User: The target is the putative pterin-4-alpha-carbinolamine dehydratase from Photobacterium.

Target sequence: MTSLDKLKCEACHSGSPKLSDDVLAEYMEALPEWQVINPNGVNRITRTFKFSNYKQAWEFSNKVSQLAEEEFHHPTLVLEWGKVTVTWWTHDIKGIHLNDVICAKNTEKLFLS

Starting antibody Fv, numbered sequentially along each chain: VH: EVKLLESGPGLVQPSQTLSLTCTVSGFSLTYYIVSWVRQPPGKGLEWIAAILFNGITEYNSALKSRLSINRDTSKSQVFLKMNSLQTEDTAIYFCTRSKLELFPEYWGPGTMVTVSS VL: DIQMTQSPPSLSASLGDKVTITCQASQDIYIYIAWYQQKPGKAPRQLIRYISRLLLGTPSRFSGSGSGRDFSFSISNVASEDIASYYCLQVFDLATFGAGTKLEIK

Structure prediction before any mutation:
């Protein structure tokens, strides 16, 4: 059991702080396989996970969906044959919250396990 | 600029309680992990405790029964207590900062603690 | 609890040599290993994280490799400023340093 397994998303509302660009850049150093994208001016963090077939990709997408329900914080998921694209962001603040970084790290750990 | 500074008693006697303070600046305790690492003279590094940015604490299993770590986020301070000191607890104690892993990325200069009767 | 077995405890090298230090974890730690340098009287400095990723400012003659339980740290073209102790650190579950390797230049 890792210390990061104890990190939990907290409740978030429109007044919750988004990460500054400098702090986000620092956290992205701990997420080297993820990238920041900015569709329509809103920062999001995204990664595509690759698999041998659709069934493996589908099983992974279910694990991510289960994580999202446990944390009550939900990503965009795109399931395709042999890949899942996972994108974390916080709608209420239109940007990246610490929750998104925590969930990205936990998504990565689901993939490694 | 990120800075961490340890302060402590220097010399303590066996069976007493060690109290250490780490004062931080240049970052918020609510976004980063602070850990304590010690090093006995001439020996290796030993991680001993951490407080996560959500306030959860983690301890080295061998030392857990004697340790407590806590913080005051408004004062930018982290506190370590160690009970029932022995001479083997003589070490330099470092305060460190990490992001998402317990990898120390920034270190204080350390404070020497000598446990001697 | 995860143990890190670091070898050798000390090394003596000539300038320009290549040296290698190893760490073996008691279980899989995936990518969650870093390497630290500590010069006498100073706090440690992180050189490498996530097996092989050099921090900014780490000379390219330093390298890391490995997978699973078995990891290596190498210095090519050893220089006099490399006199230090070197430690691996796992952070997959809590944090555990290896015992360290003292590098000397003969």

All structures and binding effects discussed here are computed predictions, and none is a laboratory measurement.

True or false: with VH E101D + VH L102N + VL Y32M, the antibody no longer binds as well as the starting design.

Advisor: True, it is predicted to bind less well. The mutations shorten an acid and replace a leucine in CDR-H3, and remove an aromatic ring from CDR-L1. Neither this mutant nor the starting design has a reliable pose, so contacts cannot explain the decline. The starting design stays.

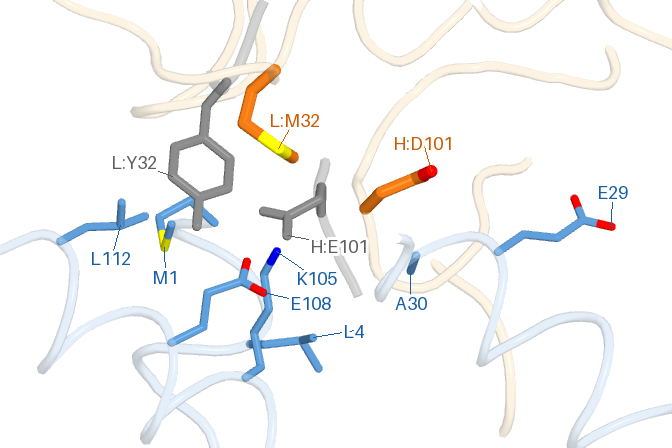
VL Y32M and VH E101D with target M1, L4, E29, A30, K105, E108 and L112; close-ups show old side chains in gray, new ones in orange and target residues in blue. The close-ups each come from a single predicted structure, whose polar contacts are dashed; a bond that most other predictions lack is treated as absent in the text.

User: Does VH Y32D retain, exceed or fall short of the starting design's binding?

Advisor: It falls short in the prediction. A large CDR-H1 aromatic becomes a small acid, but placement on the target is uncertain both before and after, so the cause is unclear. The mutation is dropped.

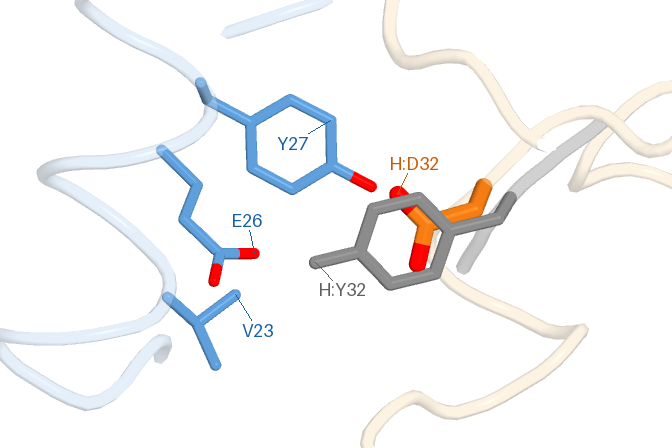
VH Y32D with target V23, E26 and Y27.

User: Is VH L100D worth pursuing for binding?

Advisor: No, its predicted binding is worse. Charge replaces a hydrophobic side chain in CDR-H3, which would be costly if buried, though there is still no dependable pose to check that against.

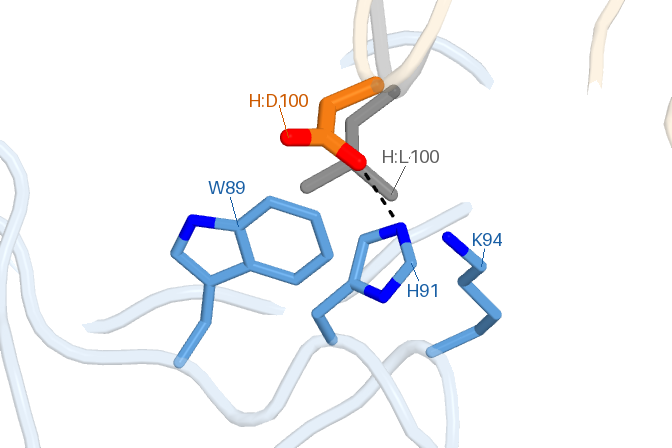
VH L100D with target W89, H91 and K94, the old binder laid onto the new pose.

User: If we introduce VL I31M, should we expect an improvement?

Advisor: Yes, a large one is expected. A well-defined pose emerges, with VL M31 in CDR-L1 resting against E108 and L112 on a target helix. Methionine is longer and more flexible than isoleucine and may reach that surface more easily, although there are no trustworthy earlier contacts to compare. This becomes the best design so far.

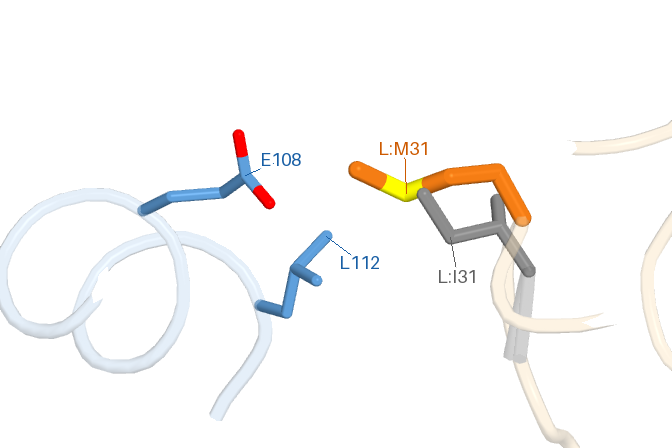
VL I31M with target E108 and L112.

User: Is VH R97L bad news for binding?

Advisor: Yes, predicted binding suffers badly. In the best design so far, VH R97 in CDR-H3 forms a salt bridge with target E26. Leucine cannot pair with that acid, and the mutant loses its defined pose, suggesting that the charge pair helps anchor the antibody. The arginine stays.

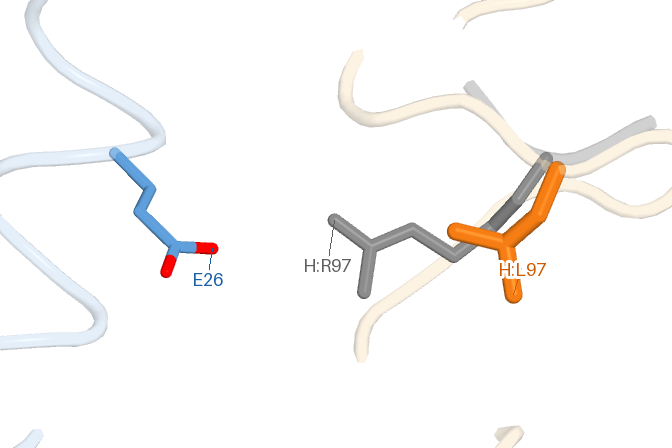
VH R97L with target E26.

User: True or false: with VH Y31W, the antibody no longer binds as well as the best design so far.

Advisor: True, it is predicted to bind far less well. VH Y31 in CDR-H1 lies against target L19 and L98, while its backbone hydrogen-bonds to target Y27. With tryptophan, the pose becomes unreliable. The larger double ring may be too bulky for this hydrophobic patch, and it is not kept.

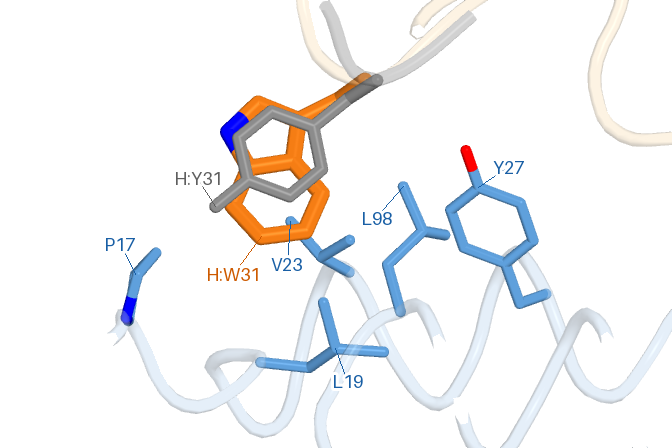
VH Y31W with target P17, L19, V23, Y27 and L98.

User: Does VH Y31F + VH Y106K + VL R49S retain, exceed or fall short of the best design so far?

Advisor: Its computed binding falls far short, and no clear pose remains. VH Y31 loses its hydroxyl, VH Y106 in CDR-H3 had only grazed target E26, and the framework residue VL R49 had formed a salt bridge with target E29. Losing that bridge is a plausible cause, but the mutations come together and cannot be judged separately. None is carried forward.

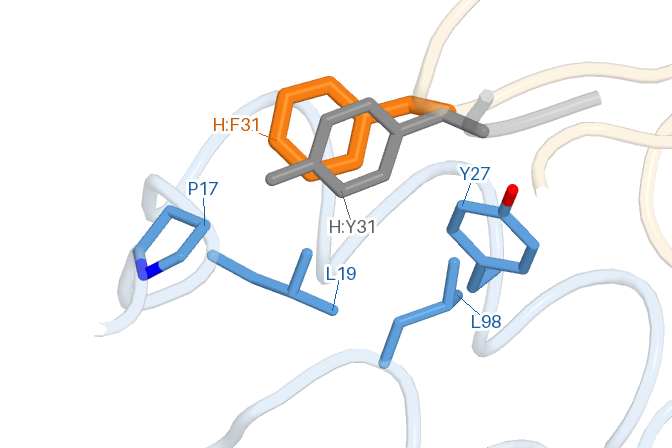
VH Y31F with target P17, L19, Y27 and L98.

User: Is VL L94I worth pursuing?

Advisor: Not for binding, which is predicted to stay about the same. In CDR-L3, the leucine leans on target T2, whereas isoleucine just brushes target M1. VH L52 gains contact with target S3, and VH E58 loses contact with target L4. These shifts along the target's N-terminal loop seem to balance out, so the leucine remains.

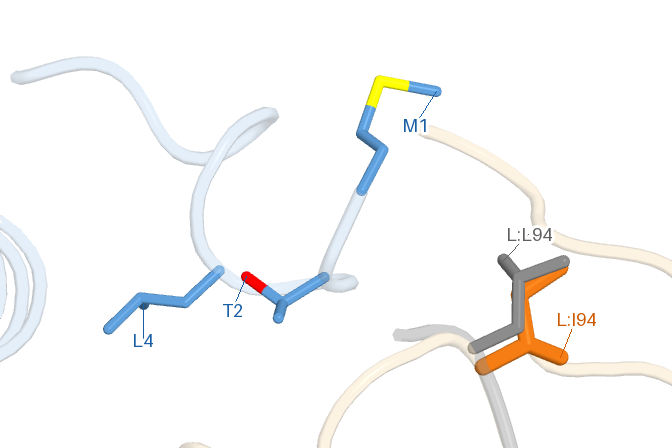
VL L94I with target M1, T2 and L4.

User: Should we expect VH Y32I to improve the binder?

Advisor: No, expect a steep decline. VH Y32 hydrogen-bonds to target E26 and packs against target E26 and Y27, while isoleucine keeps only a glancing contact with Y27. VH I56 and E58 pick up target K6, but contacts with target L4 and K105 disappear elsewhere. Since aspartate also fared worse here, the tyrosine's ring and hydroxyl probably both suit this site, and it stays.

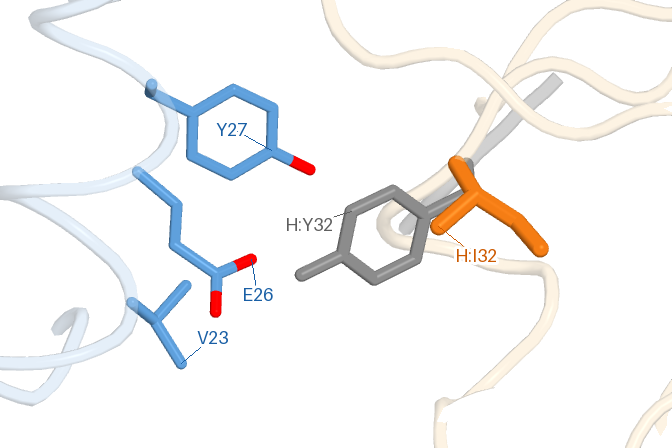
VH Y32I with target V23, E26 and Y27.

User: Does VH K99I spell trouble for binding?

Advisor: No, predicted binding rises. Both residues at this CDR-H3 position sit against target E26, Y27 and A30, so the contact partners do not explain the gain. The lysine shows no salt bridge despite the nearby acid, and a compact, uncharged side chain may be easier to bury against this helix. The mutation joins VL I31M in the best design so far.

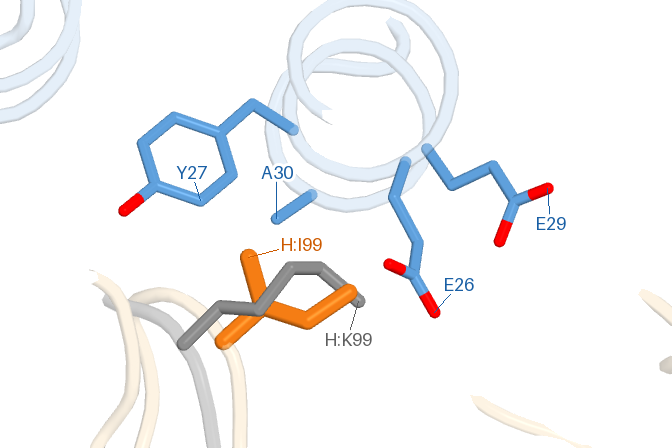
VH K99I with target E26, Y27, E29 and A30.

User: True or false: with VH Y31I + VH R97H + VH L102F, binding drops below that of the best design so far.

Advisor: True, and the predicted drop is large. VH I31 keeps the backbone hydrogen bond to target Y27 but loses the packing on target L19 and L98. VH H97, shorter than arginine and mostly uncharged, gives up the salt bridge to target E26. VH position 102 has no lasting target contact either way. The result fits the earlier loss with VH R97L, though no mutation is isolated here. The set is discarded.

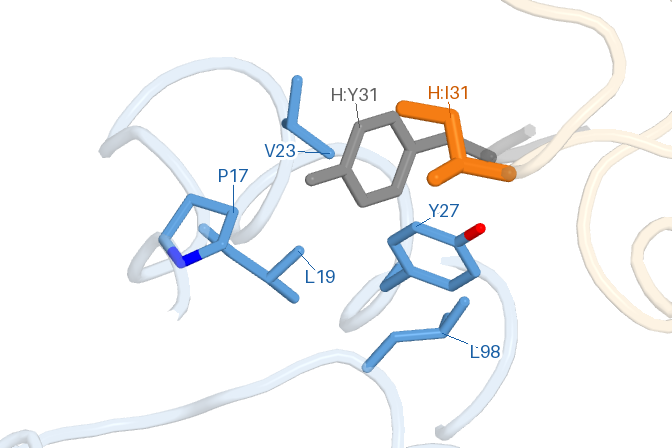
VH Y31I with target P17, L19, V23, Y27 and L98.

User: Does VL F92N retain, exceed or fall short of the current binding?

Advisor: It roughly retains it in the prediction. This CDR-L3 position trades packing on target M1 for a backbone-to-backbone hydrogen bond with target T2, while VH L100 and E101 stop packing against target K105. The ring appears dispensable, but replacing it brings no gain, so the design is unchanged.

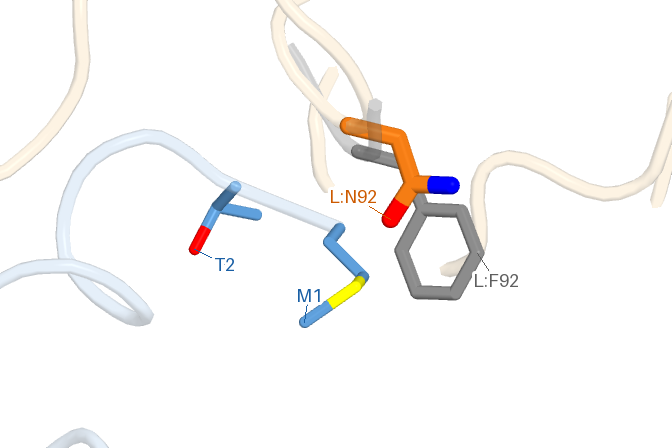
VL F92N with target M1 and T2.

User: Is VH L52Y worth pursuing for binding?

Advisor: Yes, it is predicted to bind better. The CDR-H2 leucine hardly reaches target L7, whereas tyrosine lies against both K6 and L7 of the target. Its broad ring probably covers more of this loop, enough to outweigh the lost contact between VH L100 and target V101. The best design so far now includes it.

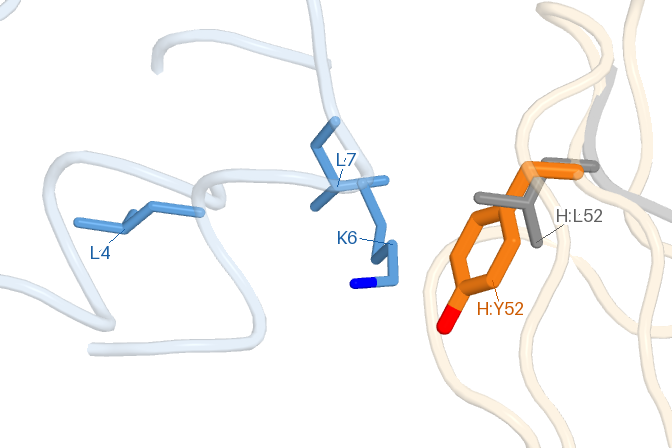
VH L52Y with target L4, K6 and L7.

User: If we introduce VH I99L, should we expect an improvement?

Advisor: No, expect a decline. Leucine meets the same target residues, E26, Y27 and A30, and VL F92 even gains contact with target M1, so the contacts do not account for it. With isoleucine ahead of both lysine and leucine, its branch close to the backbone may fit the helix or shape CDR-H3 better. Isoleucine stays.

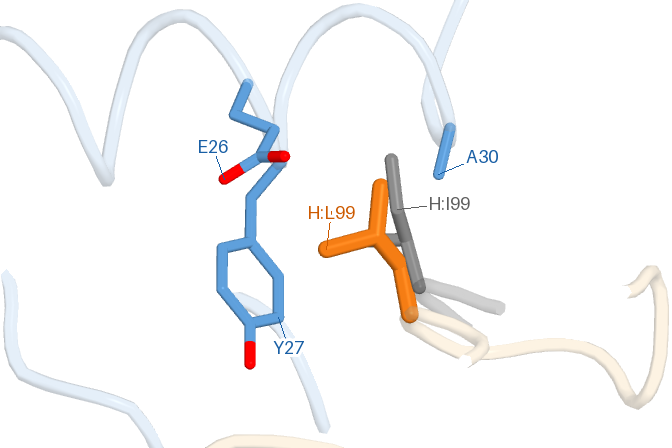
VH I99L with target E26, Y27 and A30.

User: Is VH E101D alone bad news for binding?

Advisor: No, computed binding improves. Like glutamate, aspartate packs against target K105 and forms salt bridges with target K105 and K109. Meanwhile, VH L100 regains contact with target V101, so the shorter acid may seat CDR-H3 more snugly. This mutation was also in the first mutant, which fared worse, but with other mutations and in a different background. Here it enters the best design so far.

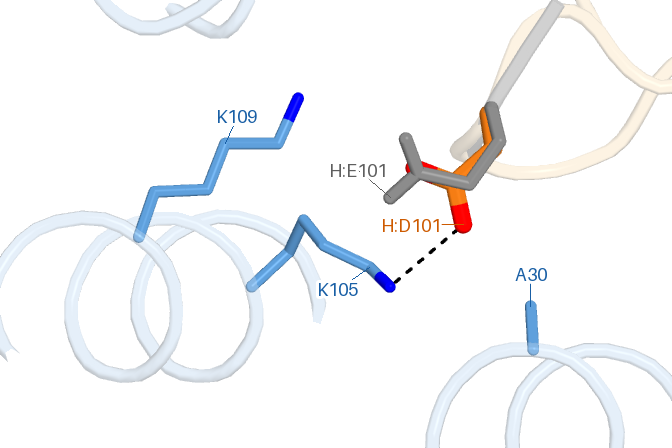
VH E101D with target A30, K105 and K109.

User: True or false: with VL L54R, the antibody no longer binds as well as the best design so far.

Advisor: False, it is predicted to bind about as well. Neither side chain at this CDR-L2 position makes a consistent target contact. The salt bridge from VH D101 to target K109 disappears, which suggests that this pairing is not critical. The mutation is not adopted.

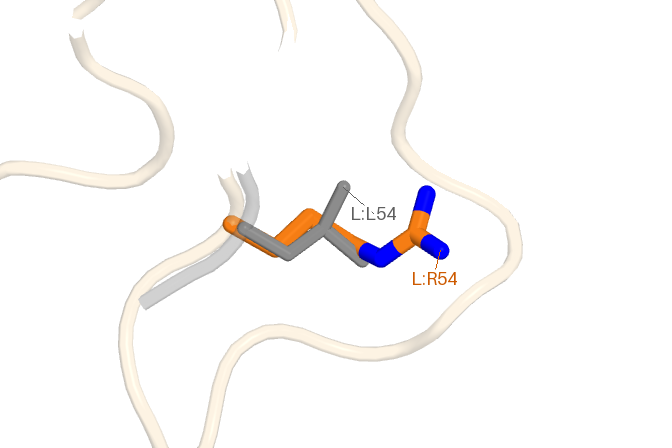
VL L54R, with no target residue close enough to be drawn.

User: Does VL Y32R retain, exceed or fall short of the current binding?

Advisor: It falls far short in the prediction. The CDR-L1 tyrosine hydrogen-bonds to target E108 and rests on target L112. Arginine forms a salt bridge with E108, but gives up the L112 packing and brings positive charge close to target K105. VL M31 also loses target E108, and VH D101 loses its bridge to target K109, while VL F92 gains target T2. Repulsion and lost packing probably outweigh the new charge pair, so tyrosine stays.

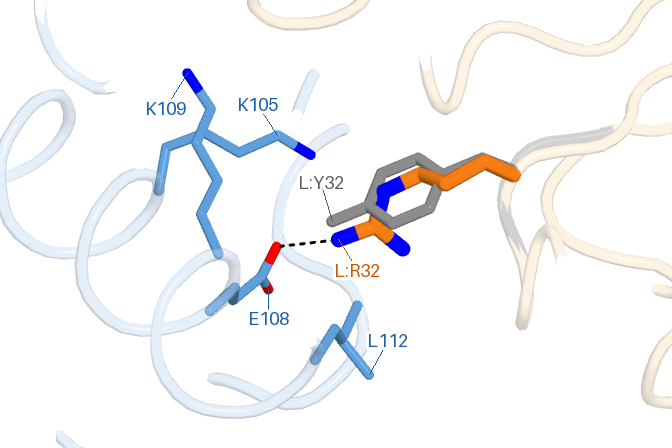
VL Y32R with target K105, E108, K109 and L112.

User: Is VH Y31M + VH F53P + VH I56A worth pursuing?

Advisor: Yes, predicted binding is better. VH M31 keeps the backbone hydrogen bond to target Y27 and the contact with target L98, and packs on Y27 in place of target L19. In CDR-H2, VH F53 had rested on target L7 and I102, whereas proline only skims L7, and VH A56 still meets target K6 as isoleucine did. VL M31 gains target P32 and VL D93 gains target M1, while VH N54 loses a hydrogen bond to the target K6 backbone. The antibody may settle slightly differently, but no single mutation can take the credit. All three are kept.

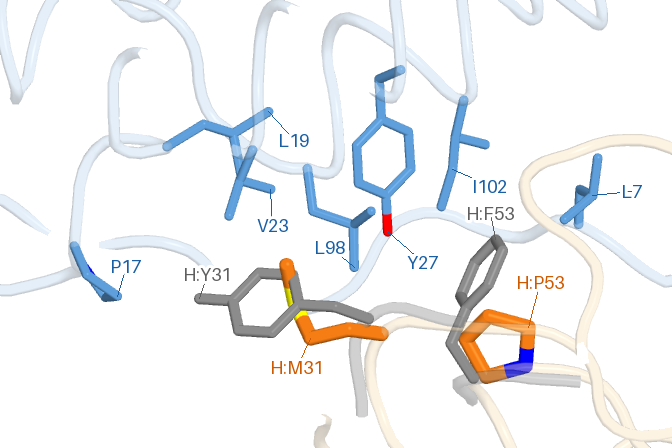
VH Y31M and VH F53P with target L7, P17, L19, V23, Y27, L98 and I102.

User: Which design is best overall, and what does this target want from a binder?

Advisor: The best carries VH Y31M + VH L52Y + VH F53P + VH I56A + VH K99I + VH E101D + VL I31M. It is predicted to bind far better than the starting design, with a confidently modelled interface.

Its sequence is: VH: EVKLLESGPGLVQPSQTLSLTCTVSGFSLTMYIVSWVRQPPGKGLEWIAAIYPNGATEYNSALKSRLSINRDTSKSQVFLKMNSLQTEDTAIYFCTRSILDLFPEYWGPGTMVTVSS VL: DIQMTQSPPSLSASLGDKVTITCQASQDIYMYIAWYQQKPGKAPRQLIRYISRLLLGTPSRFSGSGSGRDFSFSISNVASEDIASYYCLQVFDLATFGAGTKLEIK

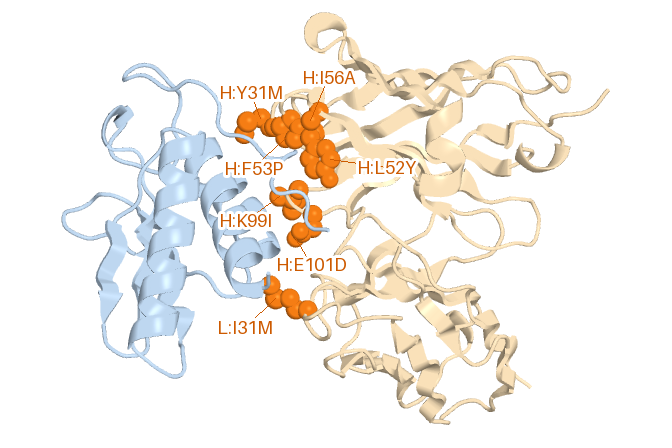
The whole final complex, with the target in pale blue, the binder in pale orange and side chains that differ from the start as orange spheres.

On the target helix bearing E26, Y27 and A30, the predictions favor arginine at VH 97 and tyrosine at VH 32 to engage E26, with isoleucine packing alongside at VH 99. Hydrophobic VH L100 reaches from this helix to target L7, V101 and K105. VL R49 pairs with target E29, and VL Y50 and R53 hydrogen-bond to the target backbone at A30 and P32, though these three are not tested singly.

Along the target helix from K105 to L112, they favor a short acid at VH 101 facing K105, flexible methionine at VL 31, and tyrosine at VL 32 for both hydrogen bonding and packing. Target K6 and L7 suit tyrosine at VH 52. Methionine works at VH 31, at least alongside VH P53 and A56, while VL 54, 92 and 94 tolerate the substitutions tried without gain.

The predictions argue against removing the partners of target E26, placing tryptophan at VH 31, swapping VH I99 for leucine, or putting positive charge at VL 32, where a salt bridge to target E108 comes with a like charge beside target K105.